# Designing a minibinder for a winged helix-turn-helix protein

The target is a bacterial winged helix-turn-helix domain-containing protein.

Target sequence: MTDTIGQSAGKIWQFLNDNGATSVSKISTETGLNKNDVQRALGWLAREDKISIELKNGRTESISLIE

Starting binder: SSSSDSDDDDIERKIKTLYKLLKEAAEANGIKPELIYPFVNWFANSLEDGEKVTVDEFMSFVKESAKEIGGITDAQLKALEKAIKAVI

All structures and binding outcomes here are computed predictions, not laboratory measurements.

## The binder's helical faces

What happens when the starting binder takes four swaps: K16M in helix 1, V40I and N45E in helix 2, and S60N in helix 3?

Result: Predicted binding is greatly improved, and this design becomes the parent, the base for further swaps. The starting binder cannot be placed reliably on the target. Now M16 rests against target N57, E45 lies along target K35 and I40 grazes target G58, while N60 has no lasting contact. No single swap can take the credit.

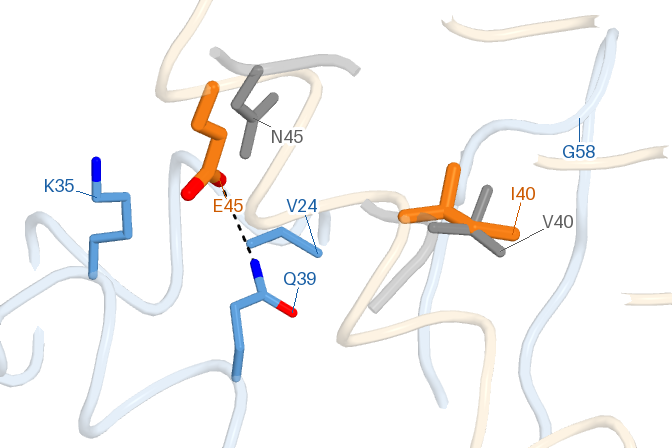
Binder swaps N45E and V40I with target V24, K35, Q39 and G58; old side chains are gray, new ones orange and target residues blue. Each close-up shows one of several predicted models, with close polar atoms joined by dashes; the text counts only contacts that most of the models share.

How does the binder fare with E34Q in helix 2, plus E57I and S65T in helix 3?

Result: Predicted binding is essentially unchanged, so the parent stays. Binder E34 leans on target I53, whereas Q34 meets target S52 and hydrogen-bonds to the target I53 backbone. T65 keeps serine's hydrogen bond to target R40, and position 57 stays off the interface. Elsewhere, binder W42 gains target Q39 and binder L35 loses target G43, so the changes may cancel.

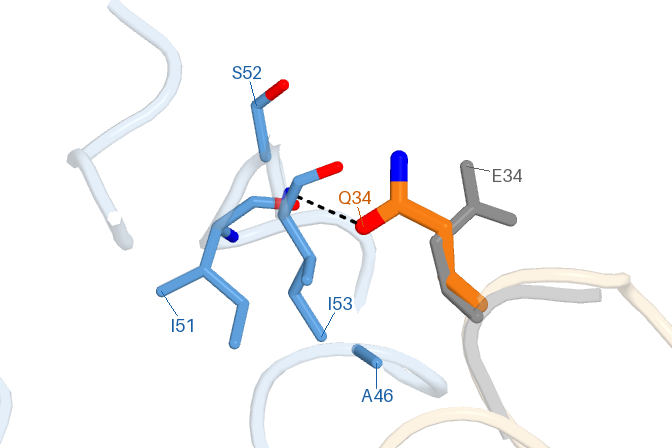
Binder swap E34Q with target A46, I51, S52 and I53.

What does F61G, alone in helix 3, do?

Result: Predicted affinity is far lower, and the swap is dropped. The parent's F61 ring lies against target N36 and R40; with glycine, no dependable complex emerges. Glycine removes that packing surface and tends to loosen helices, and either effect could be responsible.

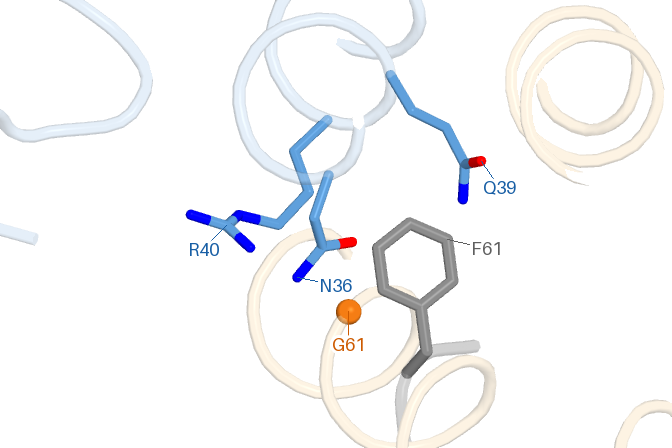
Binder swap F61G with target N36, Q39 and R40.

## Helix 1 and the target loop

What follows from Y19D in helix 1?

Result: The swap is expected to enhance affinity and is carried forward. Binder Y19 touches target L55 and G58, while the smaller aspartate keeps only the latter. Binder I40 now reaches target L55, binder I15 meets target G58, and binder P38 meets target I53. Some contacts fade, including a hydrogen bond from binder N41 to target T60. Removing the bulky ring may let neighboring side chains settle closer.

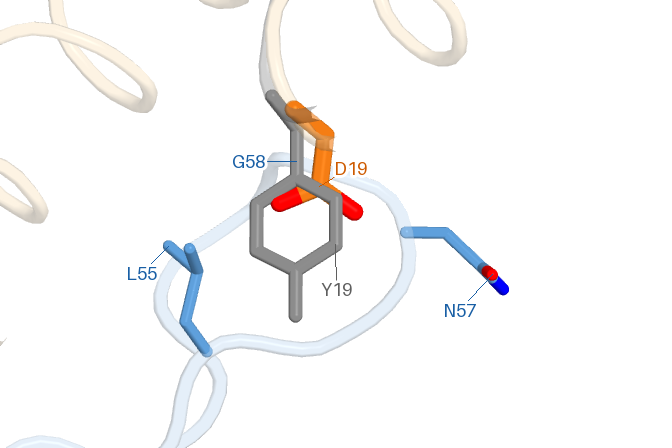
Binder swap Y19D with target L55, N57 and G58.

How about I15V in helix 1, with S3L near the N-terminus and S65T in helix 3?

Result: The design ranks far worse than the parent and is set aside. Binder I15 sits against target G58 and R59, but the shorter valine only brushes the arginine. The salt bridge from binder E12 to target R59 disappears, as does binder I40's packing. T65 touches target R40 without serine's hydrogen bond, and position 3 stays unengaged. A looser fit at the target loop is plausible, though I15V is not tested alone.

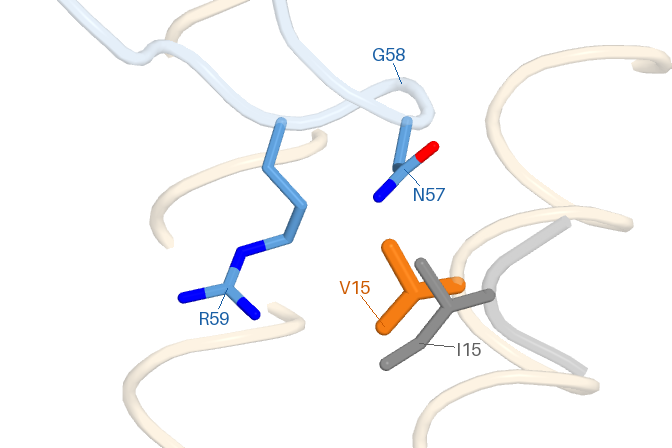
Binder swap I15V with target N57, G58 and R59.

## The target strand and its neighboring helix

What if E34Q and S65T come with the loop swap K52E?

Result: Predicted affinity is higher, and all three swaps join the parent. Binder E34 only skims target A46 and I53, whereas Q34 nestles against target S52 and I53, hydrogen-bonding to the latter's backbone. T65 stays against target R40 but loses the hydrogen bond, and binder position 52 has no regular partner either way. Binder W42 gains target N36, and binder F61 gains target Q39. E34Q and S65T also appeared in a neutral design, so their companions or the parent may matter.

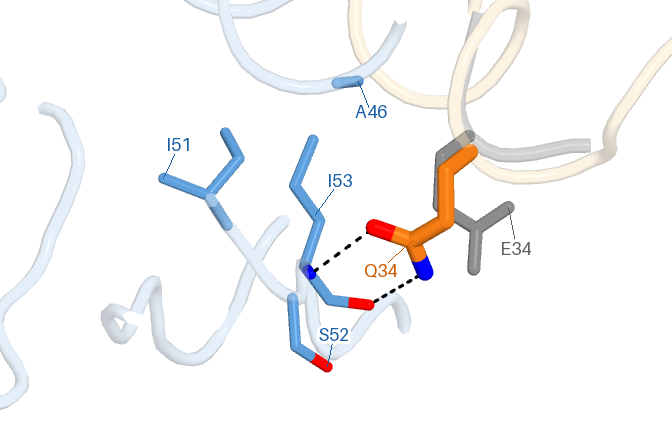
Binder swap E34Q beside target A46, I51, S52 and I53.

What comes of S3F near the N-terminus, with F58L and I69V in helix 3?

Result: This design is expected to be a much weaker binder and is not kept. It has no reliable placement on the target. Of the original residues, only binder I69 makes steady contact, against target G43, W44 and R47. Valine may be too short for that patch, although the other swaps could contribute.

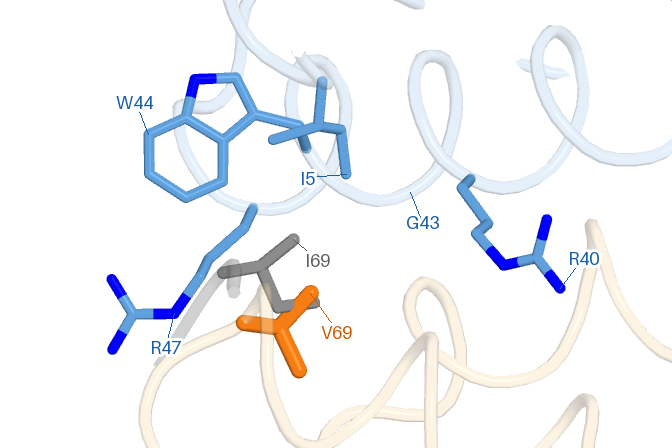
Binder swap I69V with target G43, W44 and R47.

What does a positive charge in helix 2, Q34K, do by itself?

Result: Predicted binding is sharply reduced, so glutamine stays. Lysine leaves target S52 and I53 for a salt bridge with target D49 and a hydrogen bond to the target I51 backbone. Binder K32 loses its bond to the target A46 backbone, and binder P38 and I40 come off target I53 and L55, respectively. The new charge pair apparently cannot repay the disturbed fit.

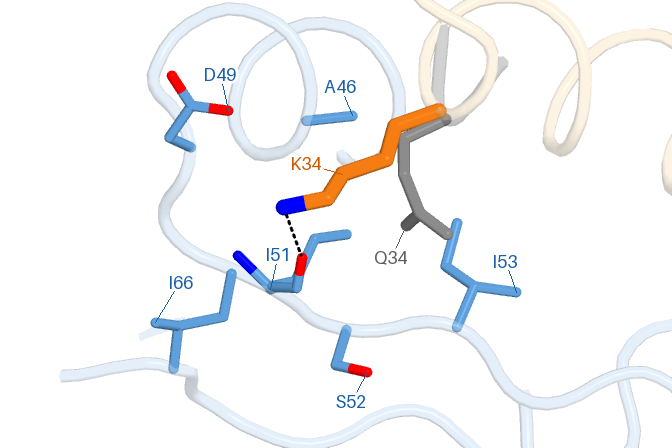
Binder swap Q34K with target D49, I51, S52 and I53.

## Along helix 2

How does the parent respond to M16L in helix 1, K32E in a loop, and N41Q and W42Y in helix 2?

Result: The design ranks far worse and is discarded. No trustworthy complex is predicted. In the parent, M16 touches target N57, K32 forms a salt bridge with target D49, N41 bonds to the target T60 backbone, and W42 covers target K35, N36 and Q39. The reversed charge could repel target D49, and the other swaps alter shape or reach, but their effects cannot be separated.

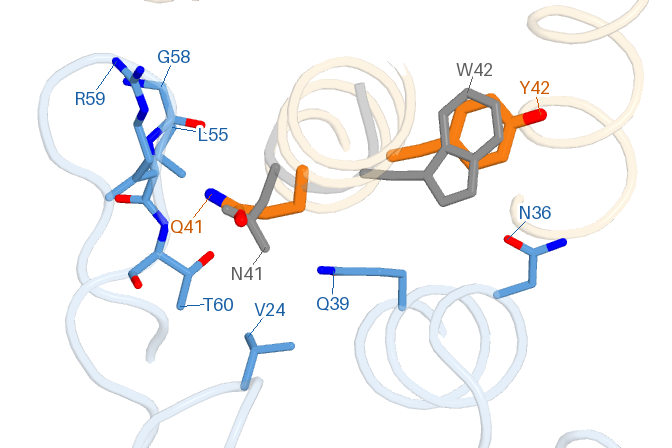
Binder swaps N41Q and W42Y, overlaid on the parent's pose, with target N36, Q39, R59 and T60.

What about L35F, E45L and D49Y, all in helix 2?

Result: Together they are expected to reduce affinity greatly, and the parent stands. Binder position 35 shifts from target A46 and R47 to target G43. L45 still touches target K35 but cannot make glutamate's hydrogen bond to target Q39, and Y49, like the aspartate, hardly reaches target K35. Binder I15 and N41 also lose their packing against target R59. Removing acidic groups near a lysine may be part of the cost.

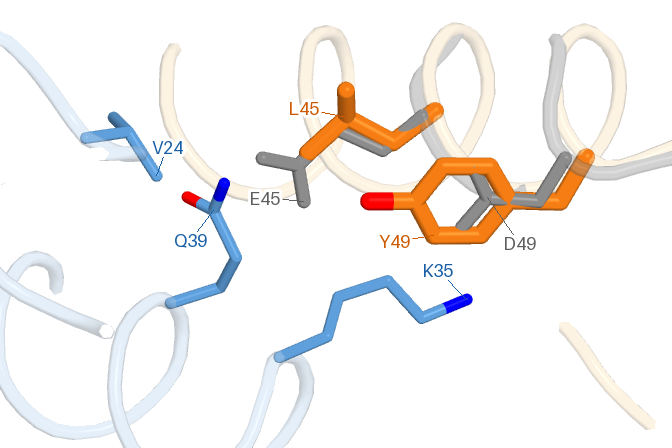
Binder swaps E45L and D49Y with target V24, K35 and Q39.

And what does a nonpolar side chain in helix 2, Q34L, do alone?

Result: Predicted affinity is much lower, and Q34 is retained. Leucine touches target I53, but its side chain cannot hydrogen-bond to the backbone there. As with lysine, binder P38 and I40 slip off target I53 and L55. These single swaps suggest that glutamine's amide helps align helix 2 with the target strand.

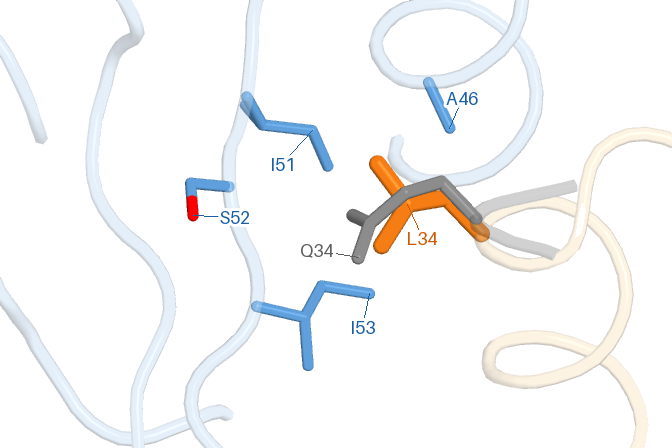
Binder swap Q34L with target A46, I51, S52 and I53.

## Around helices 1 and 3

What is the effect of S2P near the N-terminus, with F58L and A66L in helix 3?

Result: The design ranks better and becomes the parent. None of these positions steadily touches the target before or after, so direct contacts do not explain the gain. Elsewhere, binder I69 picks up target I5, binder L35 moves to target G43, and binder N41 leaves target R59.

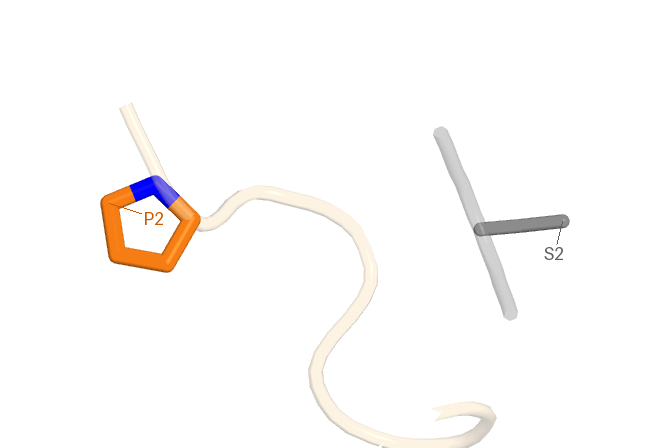
Binder swap S2P, with the old binder overlaid on the new pose and no target residue near enough to draw.

What happens with E12V, S46V and E64M, in helices 1, 2 and 3 respectively?

Result: Predicted binding is reduced, and the swaps are left behind. V12 gives up glutamate's salt bridge to target R59, V46 loses serine's hydrogen bond to target K35, and M64 loses a faint contact with target R40. Binder E51's salt bridge to target K35 also goes. These basic target residues seem to prefer polar partners.

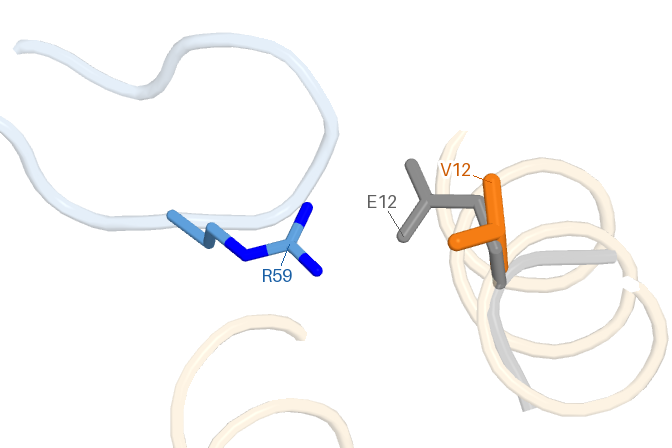
Binder swap E12V with target R59.

How do E12Y in helix 1, Y37I and P38N in helix 2, and I69Y in helix 3 perform together?

Result: The design is expected to be a far weaker binder, so the parent remains. The new complex is too uncertain to read. In the parent, E12 pairs with target R59, Y37 lies over target I53 and L55, and P38 fits against target Q39, L42 and I53. All that is put at risk, and tyrosine may crowd binder I69's site beside target G43 and W44.

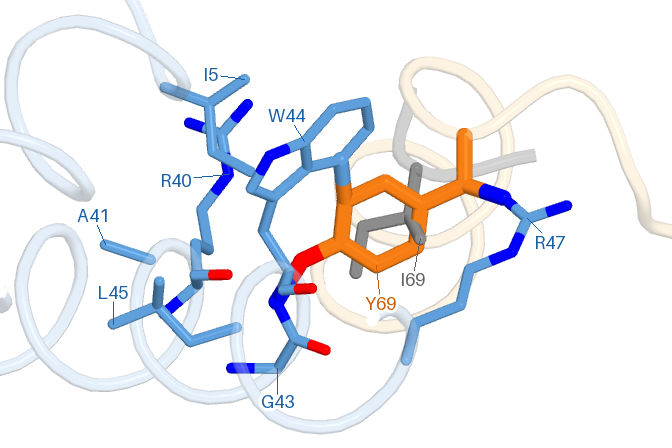
Binder swap I69Y with target I5, G43, W44 and R47.

What about S1G and I88Q at the chain ends, with D8M in helix 1?

Result: Predicted binding is improved, and the swaps are kept. Neither the old nor the new residues hold a target contact. Binder N41 regains its packing against target R59, but how the swaps help is unclear.

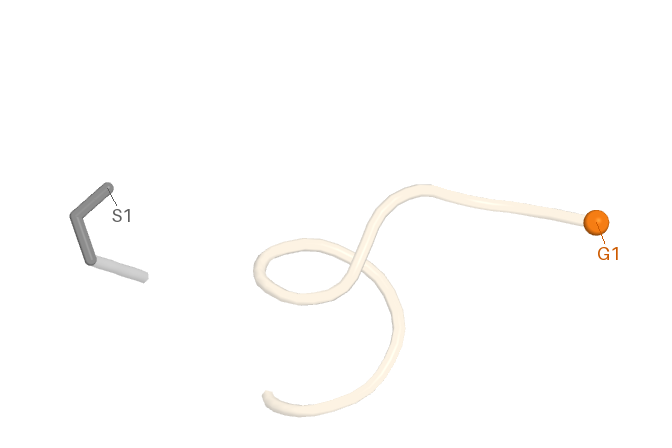
Binder swap S1G, with the old binder overlaid on the new pose and no target residue within drawing range.

How does a design fare with I15L in helix 1, I40E in helix 2 and G70L in a loop?

Result: It ranks far worse and is not adopted. Its position on the target becomes uncertain. The parent's I15 rests on target R59, its I40 on target L55 and G58, and its G70 just grazes target R47. A charge against the target leucine is a reasonable suspect, but so is a changed shape at either other position.

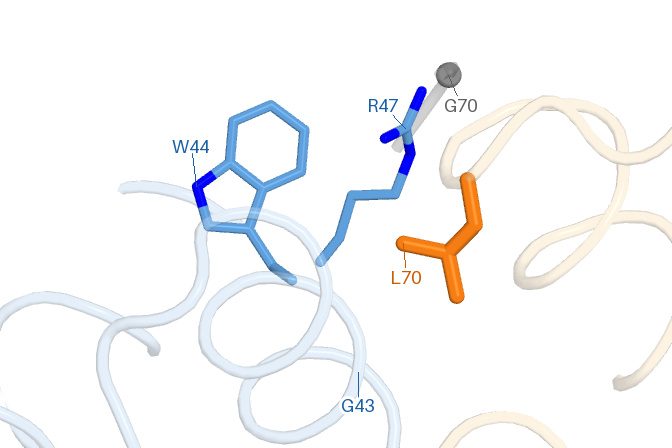
Binder swap G70L with target G43, W44 and R47.

What follows from E12K and I15Y in helix 1, E51R in a loop and F61Y in helix 3?

Result: Predicted affinity is far lower, and the parent is kept. No convincing bound arrangement appears. In the parent, E12 and I15 engage target R59, E51 lies near target K35, and F61 covers target N36, Q39 and R40. The new positive charges may repel the basic target residues, and the tyrosines may fit poorly.

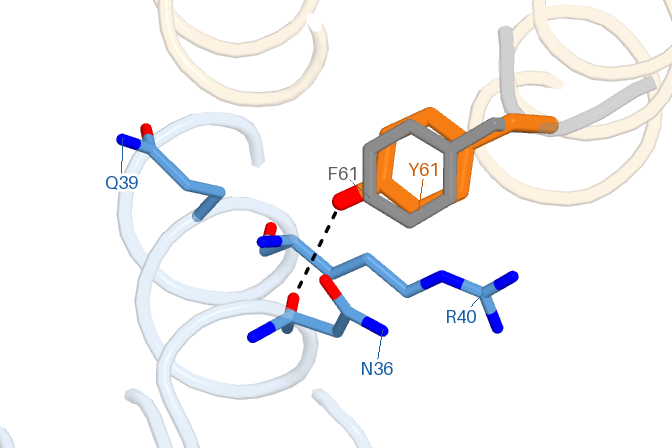
Binder swap F61Y with target N36, Q39 and R40.

## The whole interface

The best design ranks far better than the start. It carries S1G, S2P, D8M, K16M, Y19D, E34Q, V40I, N45E, K52E, F58L, S60N, S65T, A66L and I88Q.

Final binder: GPSSDSDMDDIERKIMTLDKLLKEAAEANGIKPQLIYPFINWFAESLEDGEEVTVDELMNFVKETLKEIGGITDAQLKALEKAIKAVQ

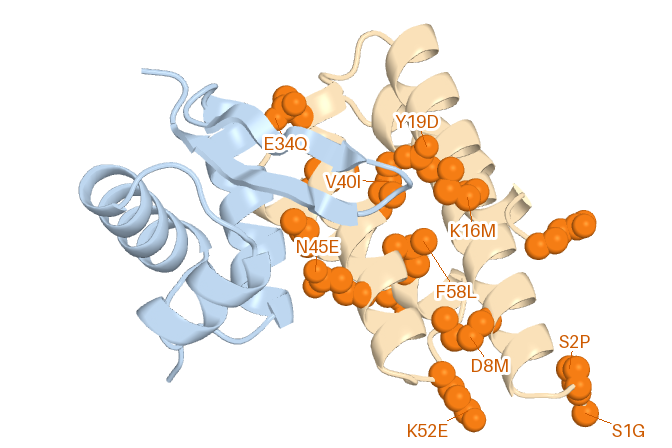
The final complex, with the target pale blue, the binder pale orange and side chains that differ from the start as orange spheres.

The predictions favor a binder whose helix 2 carries much of the interface. Single swaps give the clearest preferences: glutamine over lysine or leucine at binder position 34, bonding to the target I53 backbone; phenylalanine over glycine at 61, against target N36 and R40; and aspartate over tyrosine at 19.

Grouped swaps and modelled contacts suggest the rest. Binder Y37, P38 and I40 supply nonpolar surface for target I53 and L55, as binder I69 does for target G43, W44 and R47. Binder I15 and M16 lie against target R59 and N57. The amide of binder N41 bonds to the target T60 backbone, and the ring of binder W42 covers target N36 and Q39. Charges are complementary: binder E12 and E48 face target R59, binder D49 faces target K35, and binder K32 faces target D49.

The predictions disfavor designs that remove or reverse these charges, shorten the isoleucines at binder positions 15 and 69, or put a charge at binder position 40.